Q: What is the target, and where does the binder sit?

A: It is a MarR family transcriptional regulator from Alphaproteobacteria. A 64-residue minibinder sits against a site formed by the target's helices.

Q: The target sequence is: MDNDKNNQPSKLNDPTLFTFFNEIGIIDQLARTAFERVLPKGLTVPQFSVLNHFVRLGGPRTPAQLANSFQVSRATMTNTLKRLDDAGFIVAERDPNDGRSKKIDITQSGRDIREVAVGSLMPLLAEMSTRFDLSAIATLIPTLQAVRIELDNSRELAGEVAARQKDQ

The starting binder is: SNMTADEYLIMILKKYKNGEISEEEFIKQYMMLYYFKNGVYETPYTDEDVKEFARQEIKKFLAQ

This is the structural model for those sequences.
Amino acid sequence: MDNDKNNQPSKLNDPTLFTFFNEIGIIDQLARTAFERVLPKGLTVPQFSVLNHFVRLGGPRTPAQLANSFQVSRATMTNTLKRLDDAGFIVAERDPNDGRSKKIDITQSGRDIREVAVGSLMPLLAEMSTRFDLSAIATLIPTLQAVRIELDNSRELAGEVAARQKDQ
Amino acid sequence: SNMTADEYLIMILKKYKNGEISEEEFIKQYMMLYYFKNGVYETPYTDEDVKEFARQEIKKFLAQ
């Protein structure tokens, strides 16, 4: 693991990585709480995110594809999709030639509520933009993106580490 | 309260027309709406393209 030309690998007691992940998690929770206070009644951030996915990227998608895209369990995505379906915001269509396949797509009602959700969030985002140091935040974006890309490319790392410790 | 993305756009266009916000401030708010609605990673347009879209929205609104 010692392959850095900077002379020193990160030490186990360096708080930087833990602090980084801890701050990200807390910020995410606080932002979700704030957003759900202004979203249309009964619409959660996970539900809104799925509707965004369909509007921005198109459908149809399977539940497995959606779970993978959002990096959540199939059970979590199935729960989110059930709530969206109960509200009439998505539809599930079975392939008549393959009864095991299910394709999820957004309905017009789902598009309409998504438009309301976007408009309802804008006054909150505008207020936040006057309270935050956006120039300082902008300098963080490249680093956040680099970490995201590395995590996305290294999805097997945890399993590799766990397997190595079991062999010892 | 609930409003649509289109209603929000009309609201900030009215504020601009009424002199309540500058063109620069309108463009900032339009860009925020645009990326929130369409996604940062999902659109092929540059920031300069989106600023031009905002200017075209002003032209369209004032021509009514």
């Amino acid at each position: 693991m010692d392959n850095d030309k900077n002379n020193q690998p990160s030490k186990l007691n360096d708080p930087t990585l833990f602090t980084f992940f801890n701050e990200i998690g807390i910020i995410d929770q606080l932002a979700r709480t704030a957003f759900e206070r202004v979203l249309p009644k009964g619409l959660t951030v996970p539900q809104f995110s799925v509707l965004n996915h369909f509007v921005r990227l198109g459908g149809p998608r399977t539940p497995a594809q959606l779970a993978n895209s959002f990096q959540v369990s199939r059970a979590t995505m199935t729960n989110t999709l059930k709530r969206l379906d109960d509200a009439g915001f998505i539809v599930a269509e079975r392939d008549p030639n393959d009864g095991r396949s299910k394709k999820i797509d957004i309905t017009q009602s789902g598009r309409d509520i998504r438009e309301v959700a976007v408009g309802s969030l804008m006054p909150l985002l505008a207020e936040m933009s006057t309270r935050f140091d956006l120039s300082a935040i902008a300098t963080l974006i490249p680093t956040l993106q680099a970490v995201r890309i590395e995590l996305d490319n290294s999805r097997e790392l945890a399993g590799e580490v766990a397997a190595r410790q079991k062999d010892q | 309260s609930n409003m649509t993305a289109d209603e929000y756009l009309i609201m900030i266009l009215k504020k601009y027309k009424n002199g309540e916000i500058s063109e620069e401030e309108f463009i900032k708010q339009y860009m925020m709406l645009y990326y929130f609605k369409n996604g940062v990673y999902e659109t092929p347009y540059t920031d300069e393209d989106v600023k031009e879209f905002a200017r075209q929205e002003i032209k369209k609104f004032l021509a009514q």

How are its variants judged?

A: Each is built on the running best and compared with it. All structures and outcomes are computed, with no experiment behind them.

Q: What does D6K/F36L do?

A: It outperforms the start in silico and becomes the running best. In binder helix 1, K6 removes a negative charge beside target E115. In helix 2, L36 keeps the phenylalanine's contacts with target F48, V118, L121 and M122, though not L125. Less repulsion or a better fit could explain the gain.

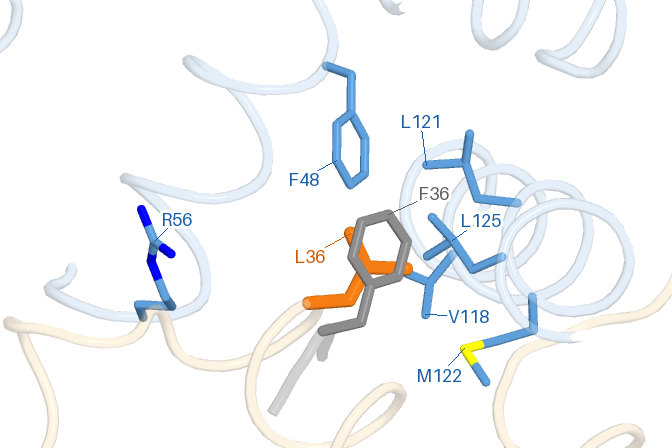
F36L beside target F48, V118, L121 and M122, with the old side chain gray, the new one orange and target residues blue. These views use one predicted model apiece and draw its polar contacts as dashes; the text follows the consensus of the predictions, so the two can differ.

Q: And K37H, in helix 2?

A: Computed binding goes up, and the mutation is carried forward. The lysine sits near the like charge of target R114. Histidine keeps the backbone hydrogen bond to R114 and adds hydrogen bonds to R114 and E115, probably suiting this mixed-charge patch better.

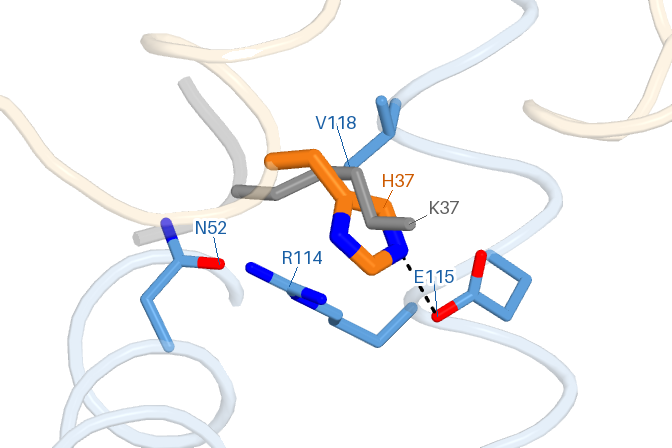
K37H beside target R114, E115 and V118.

Q: What about Y41W, in the loop after helix 2?

A: The modelled interface deteriorates, so Y41 stays. Tyrosine hydrogen-bonds to target Q145, whereas tryptophan only grazes target R148, suggesting that the hydroxyl matters more than ring size.

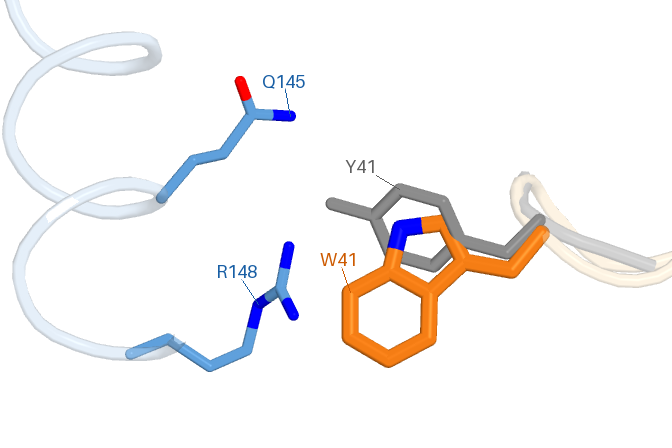
Y41W beside target Q145 and R148.

Q: How does Y8M, in helix 1, fare?

A: It underperforms badly in silico. Methionine still lies against target M122 and P123, but binder L36 loses M122, and binder M3 loses its backbone hydrogen bond with target S120. The tyrosine may help seat the wider interface.

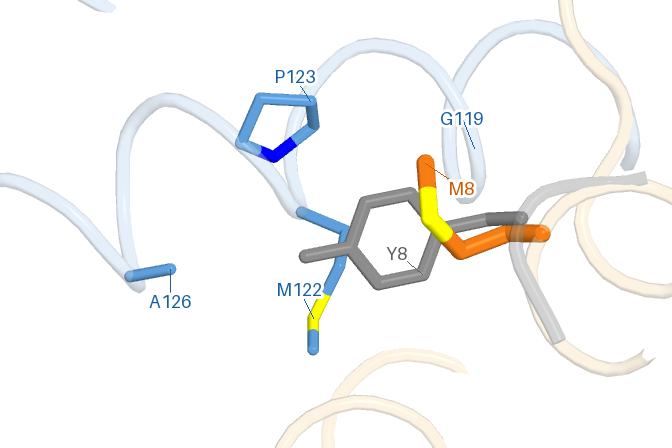
Y8M beside target M122 and P123.

Q: What happens with K14E/H37M?

A: Computed binding goes down. Position 14, in binder helix 1, makes no lasting target contact either way. M37 keeps the backbone bond to target R114 but lacks histidine's other hydrogen bonds to R114 and E115, the likelier cause.

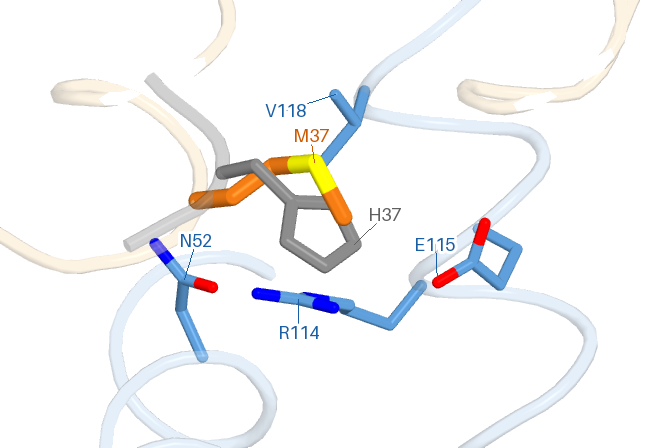
H37M beside target R114, E115 and V118.

Q: And M3N/Y8E?

A: The pair is predicted to be very damaging, and the binder cannot be reliably placed. M3, in the binder's opening loop, bonds to target S120 through its backbone, which asparagine could also do. Suspicion falls more on E8, which puts a charge where a ring covers nonpolar target M122 and P123.

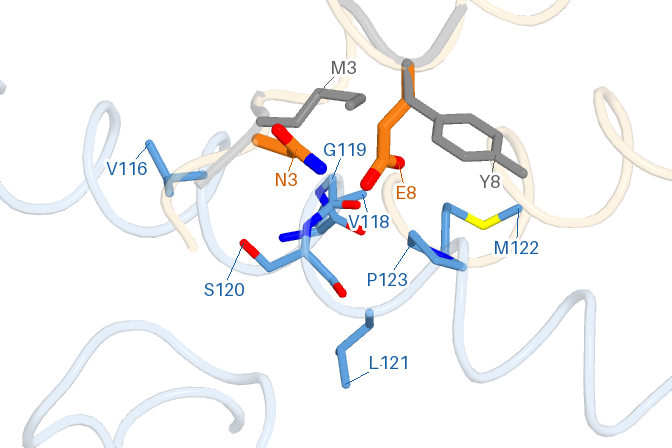
M3N/Y8E laid onto the earlier design's pose, near target S120, M122 and P123.

Q: What comes of T4S/L33V?

A: The modelled interface deteriorates sharply. Binder loop position 4 shifts from target V116 to E115. In helix 2, V33 still meets target M122, but binder L36 loses M122 and L125. The smaller side chains may loosen the surrounding packing.

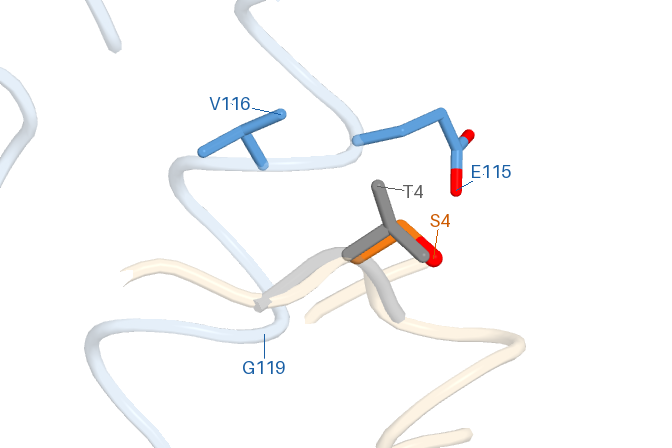
T4S beside target E115 and V116.

Q: How about L33Y/E42R?

A: Computed binding falls steeply, with no dependable bound arrangement. Binder loop residue E42 rests on target R56 and L57, so arginine could repel R56. Tyrosine might also crowd target M122, which leucine contacts.

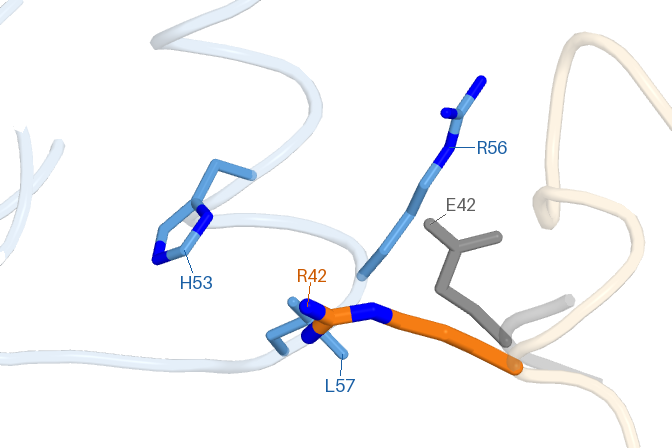
E42R laid onto the earlier design's pose, near target R56 and L57.

Q: What does Y8F/M32F give?

A: It underperforms by a wide margin in silico. Both positions keep target M122, but F8 loses target P123 and F32, in helix 2, loses target A126. The missing hydroxyl or a rigid ring replacing flexible methionine could be responsible.

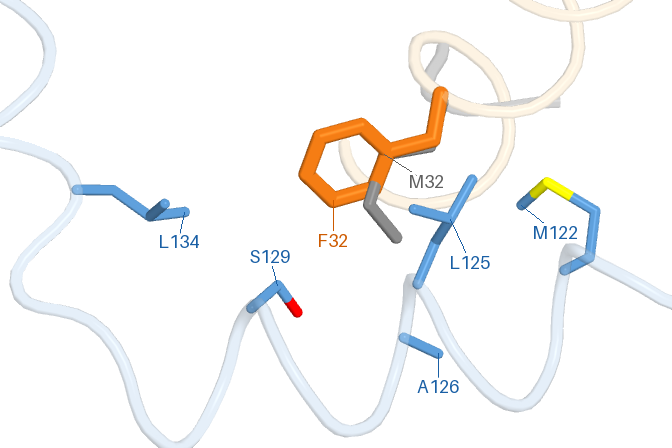
M32F beside target M122, A126 and S129.

Q: And L36E/H37R?

A: This variant is predicted to be severely damaging, and its placement is uncertain. Glutamate would bring charge into the hydrophobic pocket that leucine fills, while arginine would replace histidine's hydrogen bonding with a positive charge beside target R114.

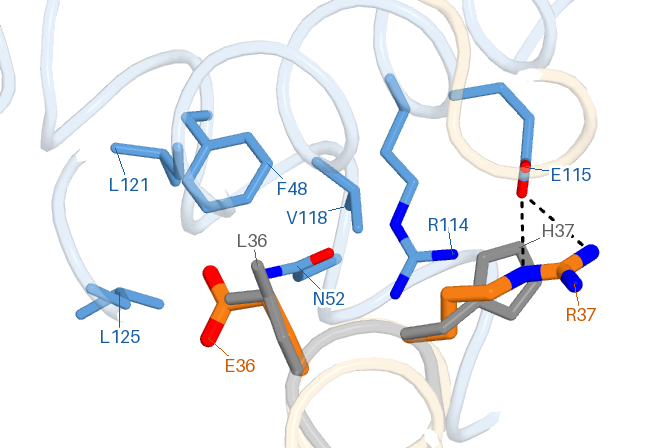
L36E/H37R beside target F48, R114, E115 and V118.

Q: Where does Y8F/L36F land?

A: Computed binding drops a long way. Both new side chains keep their predecessors' target partners, so those contacts do not explain the result.

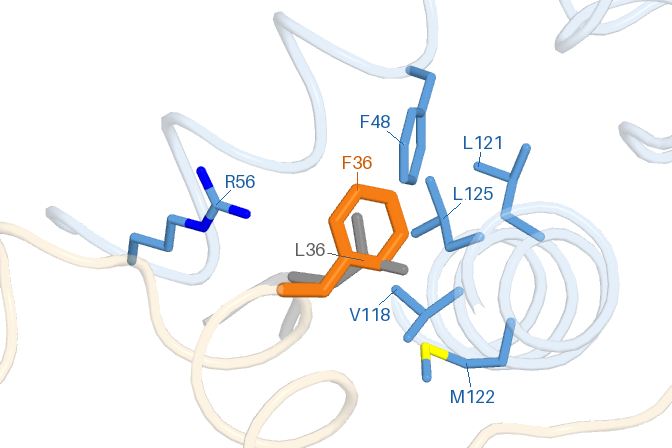
L36F beside target F48, V118, M122 and L125.

Q: What about L36F/Y41Q?

A: It underperforms the running best in silico. F36 again keeps leucine's contacts, but Q41 loses the hydrogen bond to target Q145, and binder H37 loses one to target R114. Those losses plausibly contribute, though neither mutation is isolated.

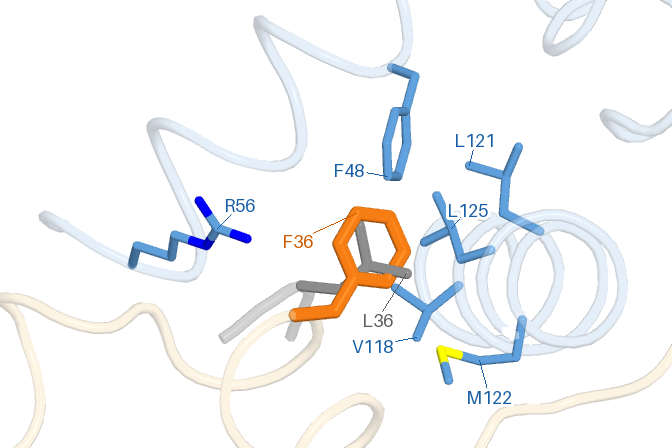
L36F beside target F48, R56, L121 and L125.

Q: How does A5D/G39L do?

A: The modelled interface deteriorates drastically, leaving no trustworthy placement. In binder helix 1, A5 touches target V118 and shares a backbone hydrogen bond with target E115, whose charge could repel aspartate. Binder G39 only brushes target R56, but its loop may need glycine's flexibility.

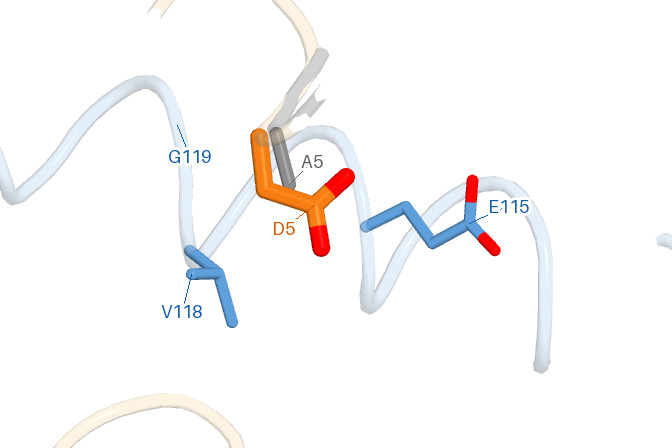
A5D beside target E115, V118 and G119.

Q: And Y8D alone?

A: Computed binding plunges, and the binder has no well-defined position. A short, charged side chain is probably a poor substitute for the ring lying on target M122 and P123.

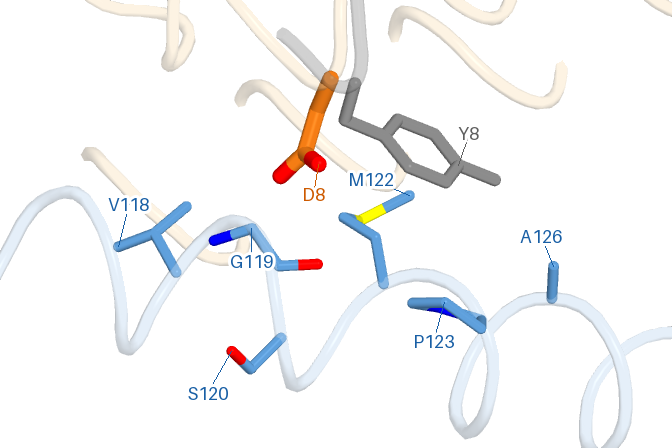
Y8D laid onto the earlier design's pose, near target M122 and P123.

Q: What happens with A5V/Y8D?

A: It underperforms heavily in silico, again without reliable placement. Valine might crowd alanine's spot against target V118, but Y8D does comparable harm alone, so valine's effect is unknown.

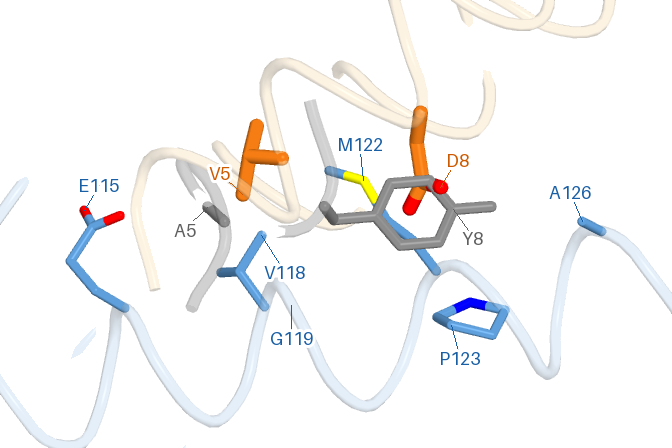
A5V/Y8D beside target E115, V118, M122 and P123.

Q: What does L36D do?

A: It is predicted to be highly damaging, and no bound arrangement is convincing. Leucine nestles among target F48, V118, L121, M122 and L125. Aspartate would presumably have to shed water there with little compensation.

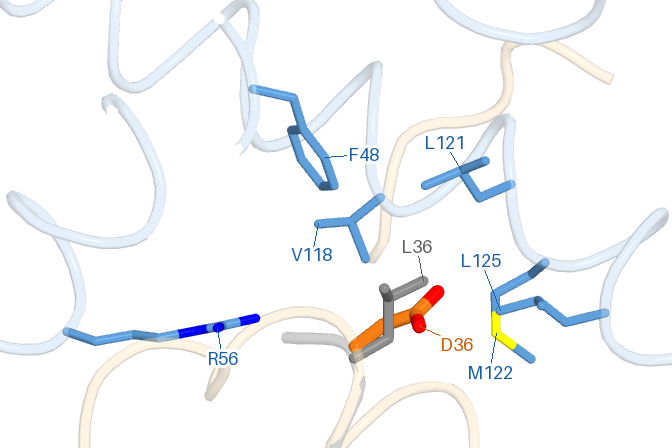
L36D laid onto the earlier design's pose, near target F48, V118, L121 and L125.

Q: How about G39W?

A: The modelled interface deteriorates greatly. Tryptophan makes fuller contact with target R56 than glycine does, but binder L36 loses its backbone hydrogen bond to R56, and binder Y41 its bond to target Q145. The bulk may displace the loop.

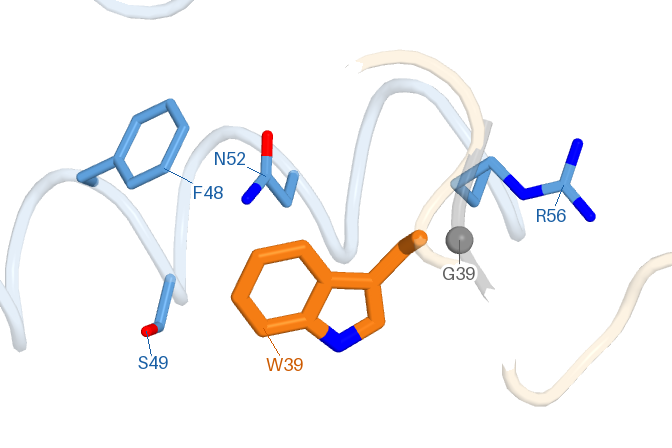
G39W beside target F48, N52 and R56.

Q: And K28E/L33H, both in helix 2?

A: Computed binding goes far down. Position 28 still skims target S129 and L134, and H33 still meets target M122, but binder L36 loses target L125. A polar ring may suit M122 poorly, though these small contact changes hardly explain the drop.

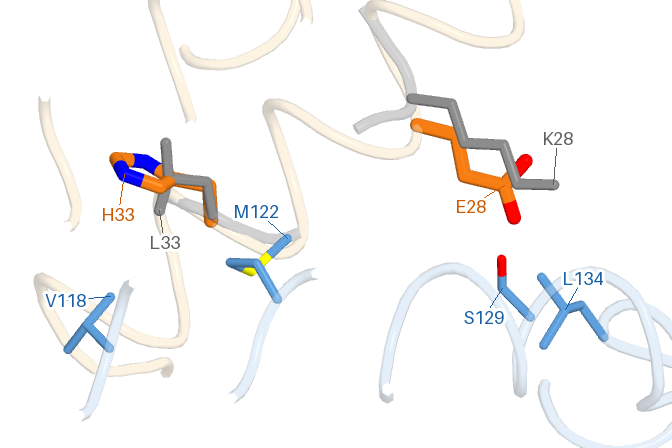
K28E/L33H beside target M122, S129 and L134.

Q: What comes of Y35D, in the same helix?

A: It strongly underperforms in silico. Tyrosine's glancing contact with target R56 disappears, and binder L36 loses target L125. With so little direct contact, Y35 may instead support the binder's own structure.

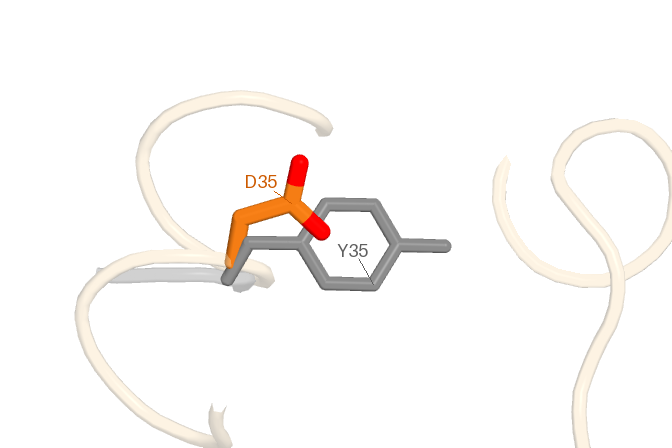
Y35D, with no target residue close enough to be drawn.

Q: Which design is best overall?

A: The one carrying D6K/F36L/K37H, which far outperforms the start in silico and has a confidently predicted interface. Its sequence is: SNMTAKEYLIMILKKYKNGEISEEEFIKQYMMLYYLHNGVYETPYTDEDVKEFARQEIKKFLAQ

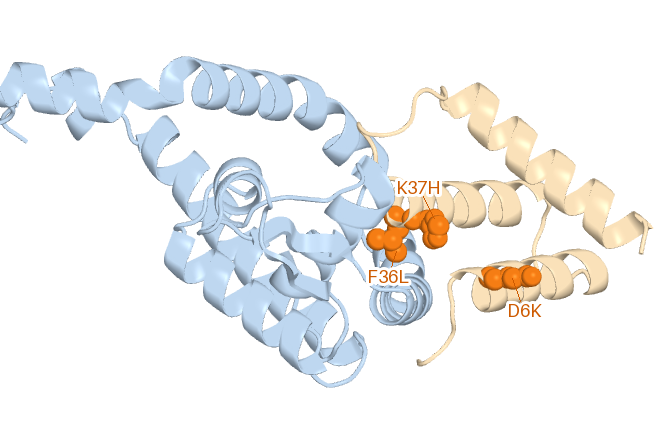
The final complex, with the target pale blue, the binder pale orange and the D6K/F36L/K37H side chains as orange spheres.

Q: So what does this target want from a binder?

A: The predictions favor a hydrophobic center: leucine at binder position 36 in the pocket of target F48, V118, L121, M122 and L125, tyrosine at 8 over target M122 and P123, and nonpolar binder M32 and L33 alongside. Around it they favor hydrogen bonds, from histidine at 37 to target R114 and E115, from tyrosine at 41 to target Q145, and from the backbone of binder M3 and A5 to target S120 and E115.

They disfavor acidic residues at binder positions 8, 35 and 36, methionine at 8, and tryptophan at 39 or 41. More tentatively, since the evidence comes mostly from paired mutations, they favor keeping position 5 small and avoiding like charges beside target E115, R114 and R56.